Side-chain swaps in a nanobody against a bacterial PDZ domain

The target was a PDZ domain-containing protein from Bacteroidota, possibly a single domain of it: MGKSSFKVSMGIMPDYTFSGNGVLVDGVSENRPAEKAGVKTGDVIIQLGEHKVSDVQTYMQALNKFNKGQSTKVKLLRGKEELTLDLTF

The starting nanobody, numbered sequentially along the chain like the target, was: QVQLVESGGGLVQPGGSLRLSCAASGFTENVLLEGWFRQDPGKEREFVAALFWRNGNTAYADSVKGRFTISRDNAKNTLYLQMNNPKPEDTAVYYCARHTGRSRYGFDFEFDYWGQGTQVTVSS

Structure prediction before any mutation:
Amino acid sequence: MGKSSFKVSMGIMPDYTFSGNGVLVDGVSENRPAEKAGVKTGDVIIQLGEHKVSDVQTYMQALNKFNKGQSTKVKLLRGKEELTLDLTF
Amino acid sequence: QVQLVESGGGLVQPGGSLRLSCAASGFTENVLLEGWFRQDPGKEREFVAALFWRNGNTAYADSVKGRFTISRDNAKNTLYLQMNNPKPEDTAVYYCARHTGRSRYGFDFEFDYWGQGTQVTVSS
């Protein structure tokens, strides 16, 4: 098992079957950036920094734009609310 | 039983082309995505390209976008990387990998199966 080539990860489990706009969060790993930022299972991520997230592909592309230790904003939908959280990689 | 076997590496001239292949065998479950990674000696492995099985969408590292193309042949269960206009900086061992959802750590893009690698050398 080689290490991932992505410089950073948020520590979420994406729902690869989700067909709506964004990335539906199926799980959140303990002590990783997403949990520390307050991301919850059921959230739909729609933006990471200045990068729109419309599906798992665009999420992957957005992650590739960040470096370890970098802070950014995560925009997501939680039920009817749109939230913006501070996240550090 | 599962295997990913890369082939097609070798020496190529700058501005030329080369196509890498990754033959897969022994897989019995759905694949979520496949990808190509590369590594120079003494450096960390880096992402090159990925293909998502559900919708056929692709993602590329900025350094290869517009020059490399990832694709697959479903009948042959083979993943390809078409390398057009290679540069000396593209010299590396290239690995194919699969994310199948069998990993206990399906968080973010953690690939759980890897090939042995194939060397690509771009002459200067």

All structures and effects on binding here were computed from a model's assessment of the interface, not measured.

The first variant made the swaps F52->S, R54->E and F107->G in the binder. In CDR2, F52 had rested on target V56, Q57 and M60, and R54 on target T17, while F107 in CDR3 had covered target G11 to M13 and G27 to S29. It came out behind the starting design in the prediction. The model could not place it reliably, perhaps because two large nonpolar surfaces had gone at once.

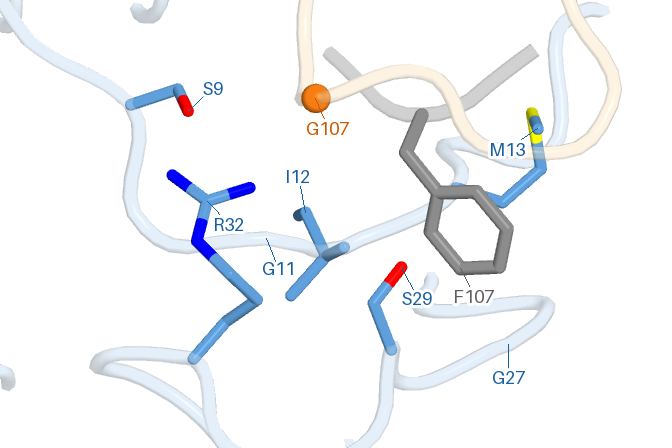
F107->G beside target G11, I12, M13 and S29, with the old side chain gray, the new one orange and target residues blue. Here and below, any dashes link polar atoms that lie close in one sampled model; a bond that most other predictions lack is treated as absent in the text.

The next variant combined R54->G, H99->V and D112->P. R54 had touched target T17, H99 had hydrogen-bonded to target Y16, and D112 had no lasting contact. The set was predicted to be deleterious. No dependable complex emerged, and a new glycine and proline may have disturbed the loop shapes.

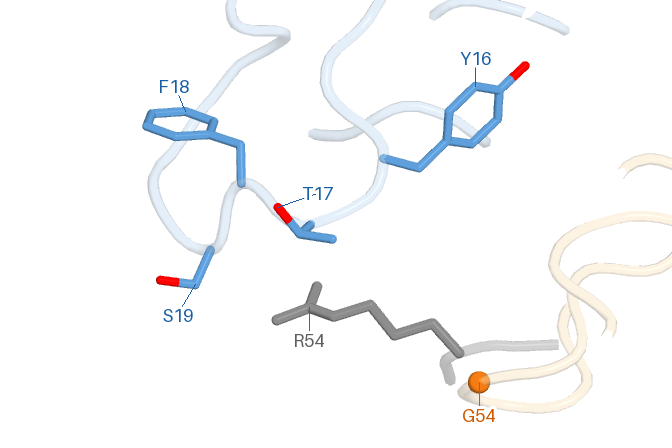
R54->G beside target Y16, T17, F18 and S19.

L32->Y, F52->T, H99->I and F107->S came next. L32 in CDR1 and H99 had both met target Y16, while the phenylalanines had covered the target's V56 and G11 patches. This variant was far inferior by the score. Its placement was uncertain, plausibly because small polar side chains could not fill in for two rings.

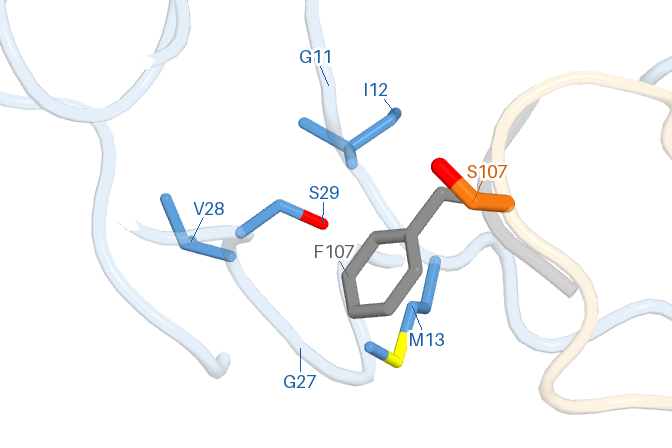
F107->S with target G11 to M13 and G27 to S29.

F107->I was paired with F109->M. F107 had lain over the target's G11 patch, and F109 among target F6, Y16, V56, Y59, M60 and L63. The pair was predicted to impair binding. There was no trustworthy structure to inspect, but a flexible methionine may have filled that hydrophobic pocket less well than a rigid ring.

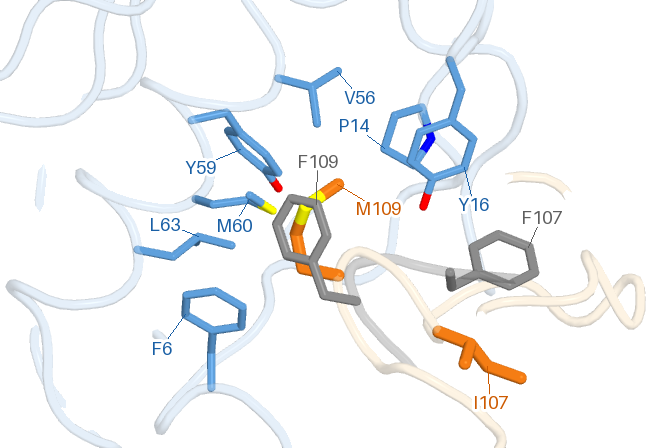
F109->M and F107->I near target F6, Y16, Y59 and M60.

Another variant carried F52->W and D108->P. F52 had sat on the target's V56 helix, and D108 had hydrogen-bonded to the side chains of target S9 and Y59 and the backbone of target M10, G11 and I12. It fell far behind in the prediction. Its docking was unresolved. Proline lacks both a carboxylate and a backbone NH, so it probably broke that network, though tryptophan may also have been too bulky.

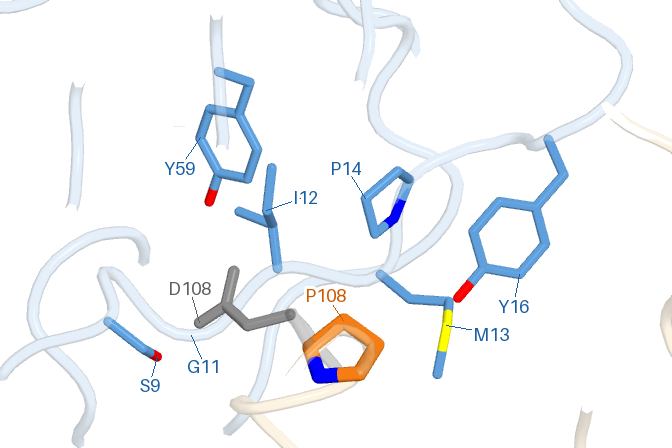
D108->P beside target S9, G11, I12 and Y59.

F52->H, R54->Q and F109->L changed the residues on the target's V56 helix, on its T17 and in its hydrophobic pocket. The combination was predicted to be strongly deleterious. With no settled complex, weaker nonpolar packing at 52 and 109 was only a plausible explanation.

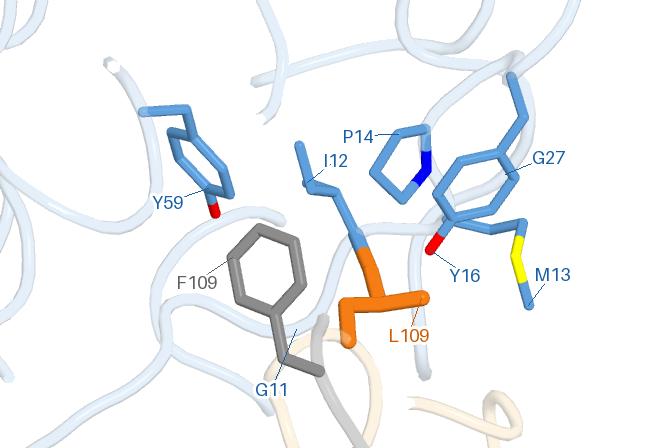
F109->L with target I12, P14, Y16 and Y59.

L33->I, R54->I and F107->I were then tried together. L33 had touched target Y16, R54 target T17, and F107 both target stretches around G11 and G27. The variant came out ahead in the prediction and became the incumbent. I33 reached target M60 as well as Y16, I54 lay on target Y16 and T17, and I107 kept only target G11 and I12. Better nonpolar packing around that tyrosine may have helped. Since F107->I was tolerated here, suspicion for its earlier loss shifted to F109->M.

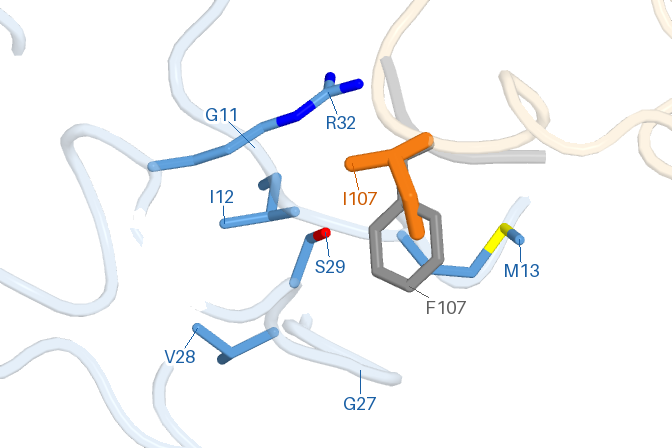
F107->I near target G11, I12, M13 and V28.

In CDR3, R104->G, Y105->R and G106->A replaced two residues with no lasting contact and a glycine that had grazed target M13. These swaps were predicted to improve binding and were carried forward. R105 rested on target M13, A106 brushed target I12 to P14, and G104 stayed clear. Binder D108 gained packing with target I12, P14 and Y59 but lost a backbone hydrogen bond to target Y16. The loop may have seated differently around that aspartate.

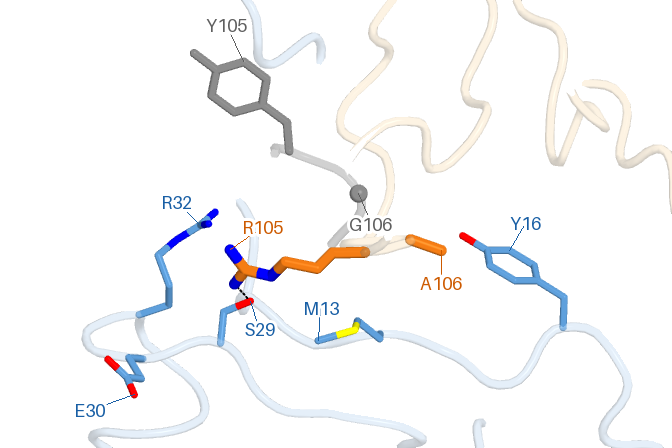
G106->A and Y105->R near target M13, Y16 and S29.

N55->L and T58->I altered two CDR2 residues that had only skimmed target Q57. Superior by the score, this variant became the incumbent. L55 lay against target T17 and S19, while the backbones of binder I58 and Y60 hydrogen-bonded to target Q57 and Q61. Leucine probably extended the covered surface, and the neighbouring strand may have settled closer to the target helix.

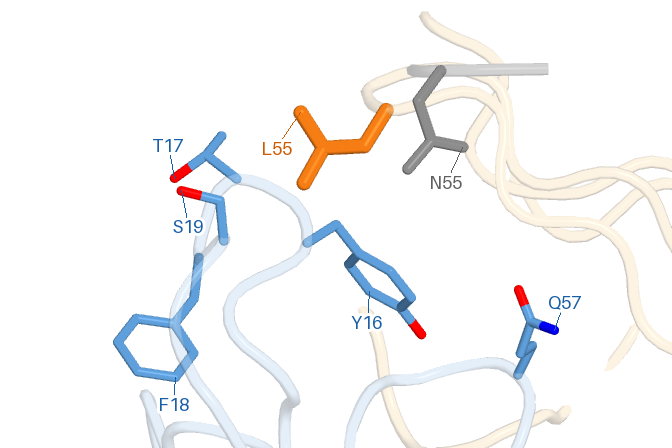
N55->L beside target T17, S19 and Q57.

The following variant made I58->V, R105->Q, D108->L and F111->S. I58 had bonded to target Q57 through its backbone, R105 by now only grazed target M13, and D108 held its polar network. F111 had rested on target S5 and M60, with a backbone bond to target K3. The set was predicted to impair binding severely. It could not be positioned with confidence; leucine offered nothing to the hydrogen-bond donors around 108, and serine removed a packing ring.

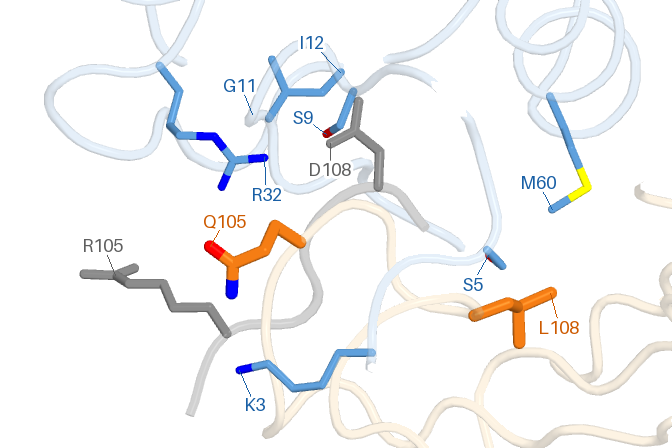
D108->L and R105->Q laid onto the incumbent's pose, near target S9, G11, I12 and R32.

F52->M, H99->I, D108->S and F111->M altered contacts with the target's V56 helix, Y16, S9 to I12 loop, and S5 and M60, respectively. The variant was far inferior by the score and gave no reliable complex. Serine, though polar, was probably too short to replace aspartate, but the other swaps could also have contributed.

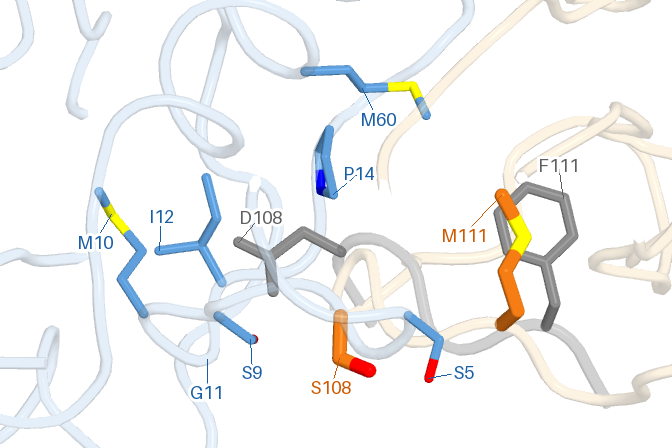
D108->S and F111->M with target S5, S9, G11 and M60.

E34->D, G101->R and D112->N changed three residues without persistent target contacts. They were predicted to be neutral, and the incumbent stayed. The new side chains also remained clear of the target, which likely explained why the altered charges mattered so little.

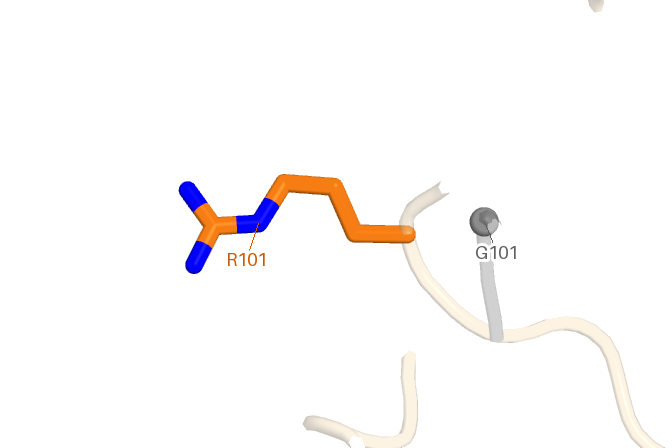
G101->R, with no target residue near enough to draw.

N57->S, I107->A and D108->Q followed. N57 had touched target V56 and hydrogen-bonded to target Q57, I107 had brushed target S9, I12, S29 and R32, and D108 had gripped the target's S9 to I12 loop. This variant came out far behind in the prediction. Its binding mode was unclear, but a longer, uncharged glutamine may have mismatched the aspartate's partners.

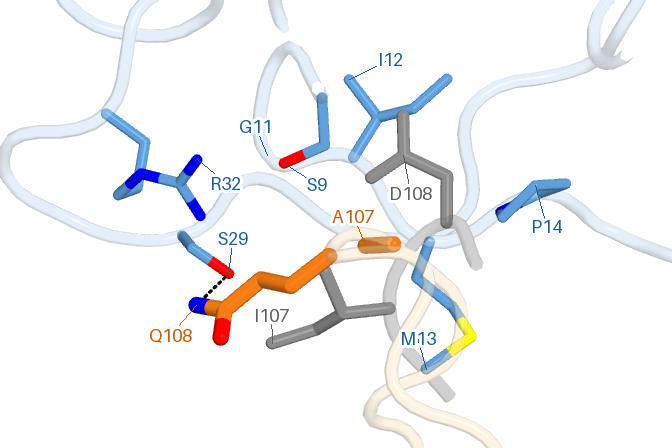
D108->Q and I107->A near target S9, G11, I12 and R32.

A50->G was combined with G101->R. A50 had touched target M60, and G101 had no regular partner. The pair was predicted to be strongly deleterious. G50 lost the contact, R101 just reached target D26, and binder F47 and N57 lost their packing on target N64 and V56. Because G101->R had appeared in a neutral variant, A50->G was the likelier cause: glycine could have left a cavity and loosened the strand.

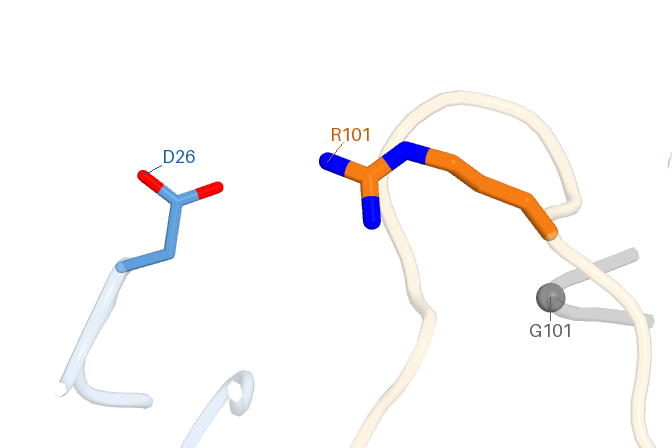
G101->R near target D26.

Next were I54->H, I107->D, D108->R and F109->W. I54 had covered target Y16 and T17, I107 had light contacts around target I12, D108 held the target loop, and F109 filled the pocket. The prediction put this variant far behind. No credible docking resulted; charge reversal at 108 and a larger ring at 109 were both plausible causes.

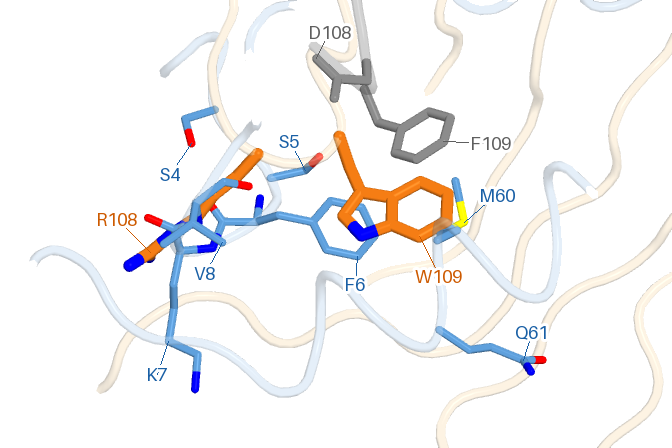
D108->R and F109->W laid onto the incumbent's pose, near target S5, F6 and M60.

E34->D, H99->L, S103->G and F109->Y were made together. E34 and S103 had no stable contacts, H99 had hydrogen-bonded to target Y16, and F109 had nestled against target F6, Y59, M60 and L63. The set was predicted to be beneficial and formed the new incumbent. Y109 kept those contacts, added target Y16 and hydrogen-bonded to the backbone of target V56. L99 only grazed target Y16, so the histidine's bond appeared dispensable, and D34 and G103 stayed clear. Tyrosine probably suited the pocket by keeping the ring while satisfying a backbone polar group, though its effect was not isolated.

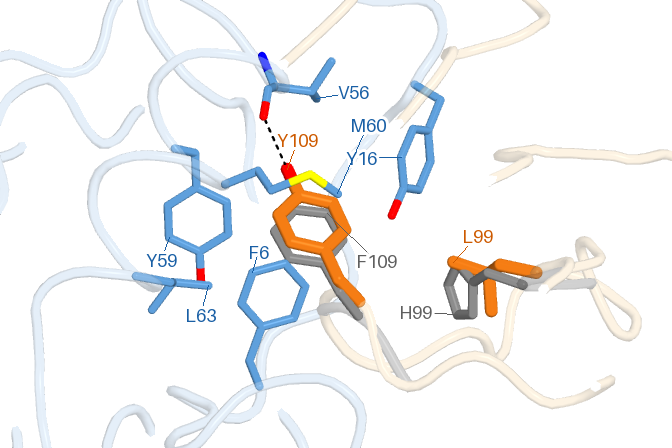
F109->Y and H99->L with target F6, Y16, V56, Y59 and M60.

I54->D, G104->H and E110->Y came next. I54 had lain on target Y16 and T17, G104 had skimmed target M13, and E110 had a hydrogen bond to target S9 and a salt bridge to target R32. The swaps were predicted to impair binding greatly. The complex was poorly defined, perhaps because a charge had replaced nonpolar packing while an ion pair was removed.

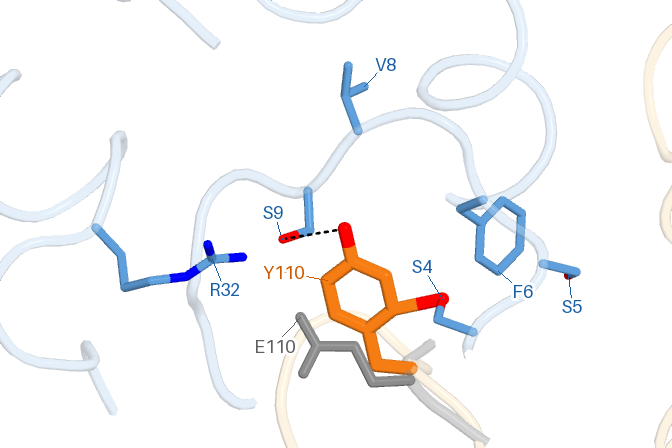
E110->Y near target S5, S9 and R32.

I107->F and Y109->F restored two starting residues. I107 had touched target G11 and M13, and Y109 had filled the pocket while bonding to target V56 and S5. This variant was inferior by the score. F107 spread over target I12, M13 and G27 to S29, while F109 kept its packing but lost both hydrogen bonds. Binder D108 also lost its bond to target S9. The broader coverage seemingly did not repay the lost polar contacts.

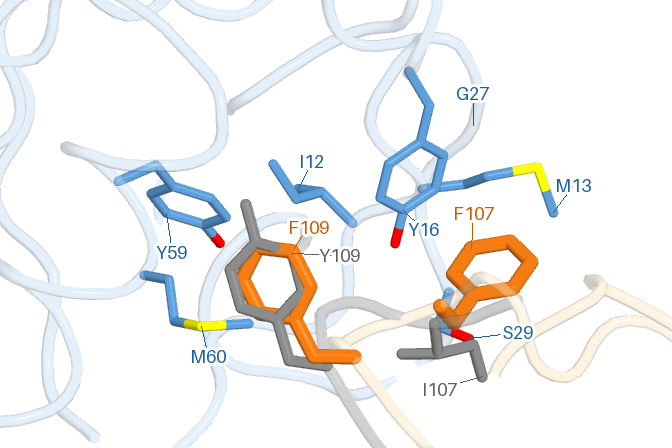
Y109->F and I107->F near target M13, Y16, S29 and Y59.

I33->L, L55->Y and G104->P changed residues that had touched target Y16 and M60, target S19 and, lightly, target M13. The variant came out far behind in the prediction. Without a dependable structure the cause stayed open, although proline may have blocked a turn that glycine allowed.

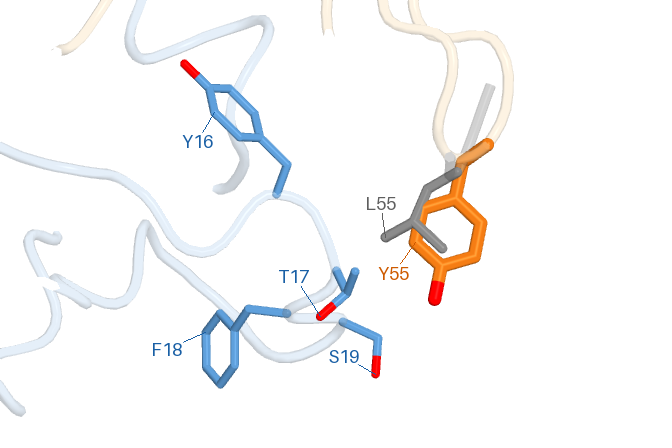
L55->Y beside target Y16, T17, F18 and S19.

The best design was therefore the incumbent that introduced Y109, far superior to the start by the score and with a confidently predicted interface. It carried L33->I, E34->D, R54->I, N55->L, T58->I, H99->L, S103->G, R104->G, Y105->R, G106->A, F107->I and F109->Y.

Its sequence was: QVQLVESGGGLVQPGGSLRLSCAASGFTENVLIDGWFRQDPGKEREFVAALFWILGNIAYADSVKGRFTISRDNAKNTLYLQMNNPKPEDTAVYYCARLTGRGGRAIDYEFDYWGQGTQVTVSS

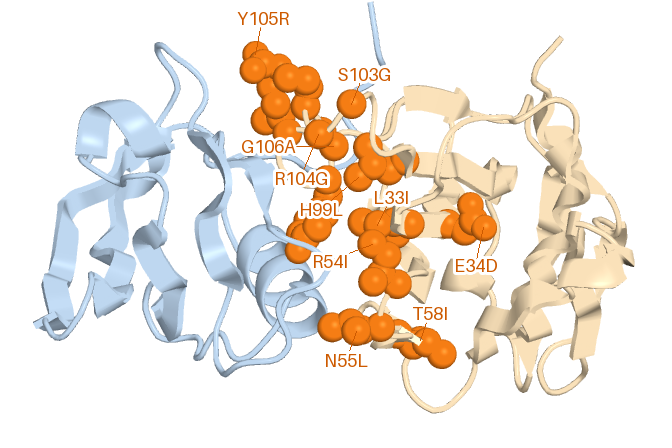
The final complex, with the target pale blue, the binder pale orange and side chains that differ from the start as orange spheres.

The predictions favored a binder with aspartate at 108 to hydrogen-bond the target's S9 to I12 loop and Y59, and tyrosine at 109 to fill the pocket of target F6, Y59, M60 and L63. Around these, they favored phenylalanine at 52 and 111 and alanine at 50 against target M60, aliphatic residues at 33, 54 and 55 along target Y16 to S19, isoleucine at 107, and glutamate at 110 facing target R32. The binder's framework contributed too, with F37 and F47 on target F6 and D62 paired with target K65.

The changes to avoid were replacing D108 or F52, putting glycine at 50, placing polar or tiny residues at 54 or 107, and using an aliphatic residue or tryptophan at 109. Every variant with one of these came out behind in the prediction, though each swap came with others, so these preferences remained inferences.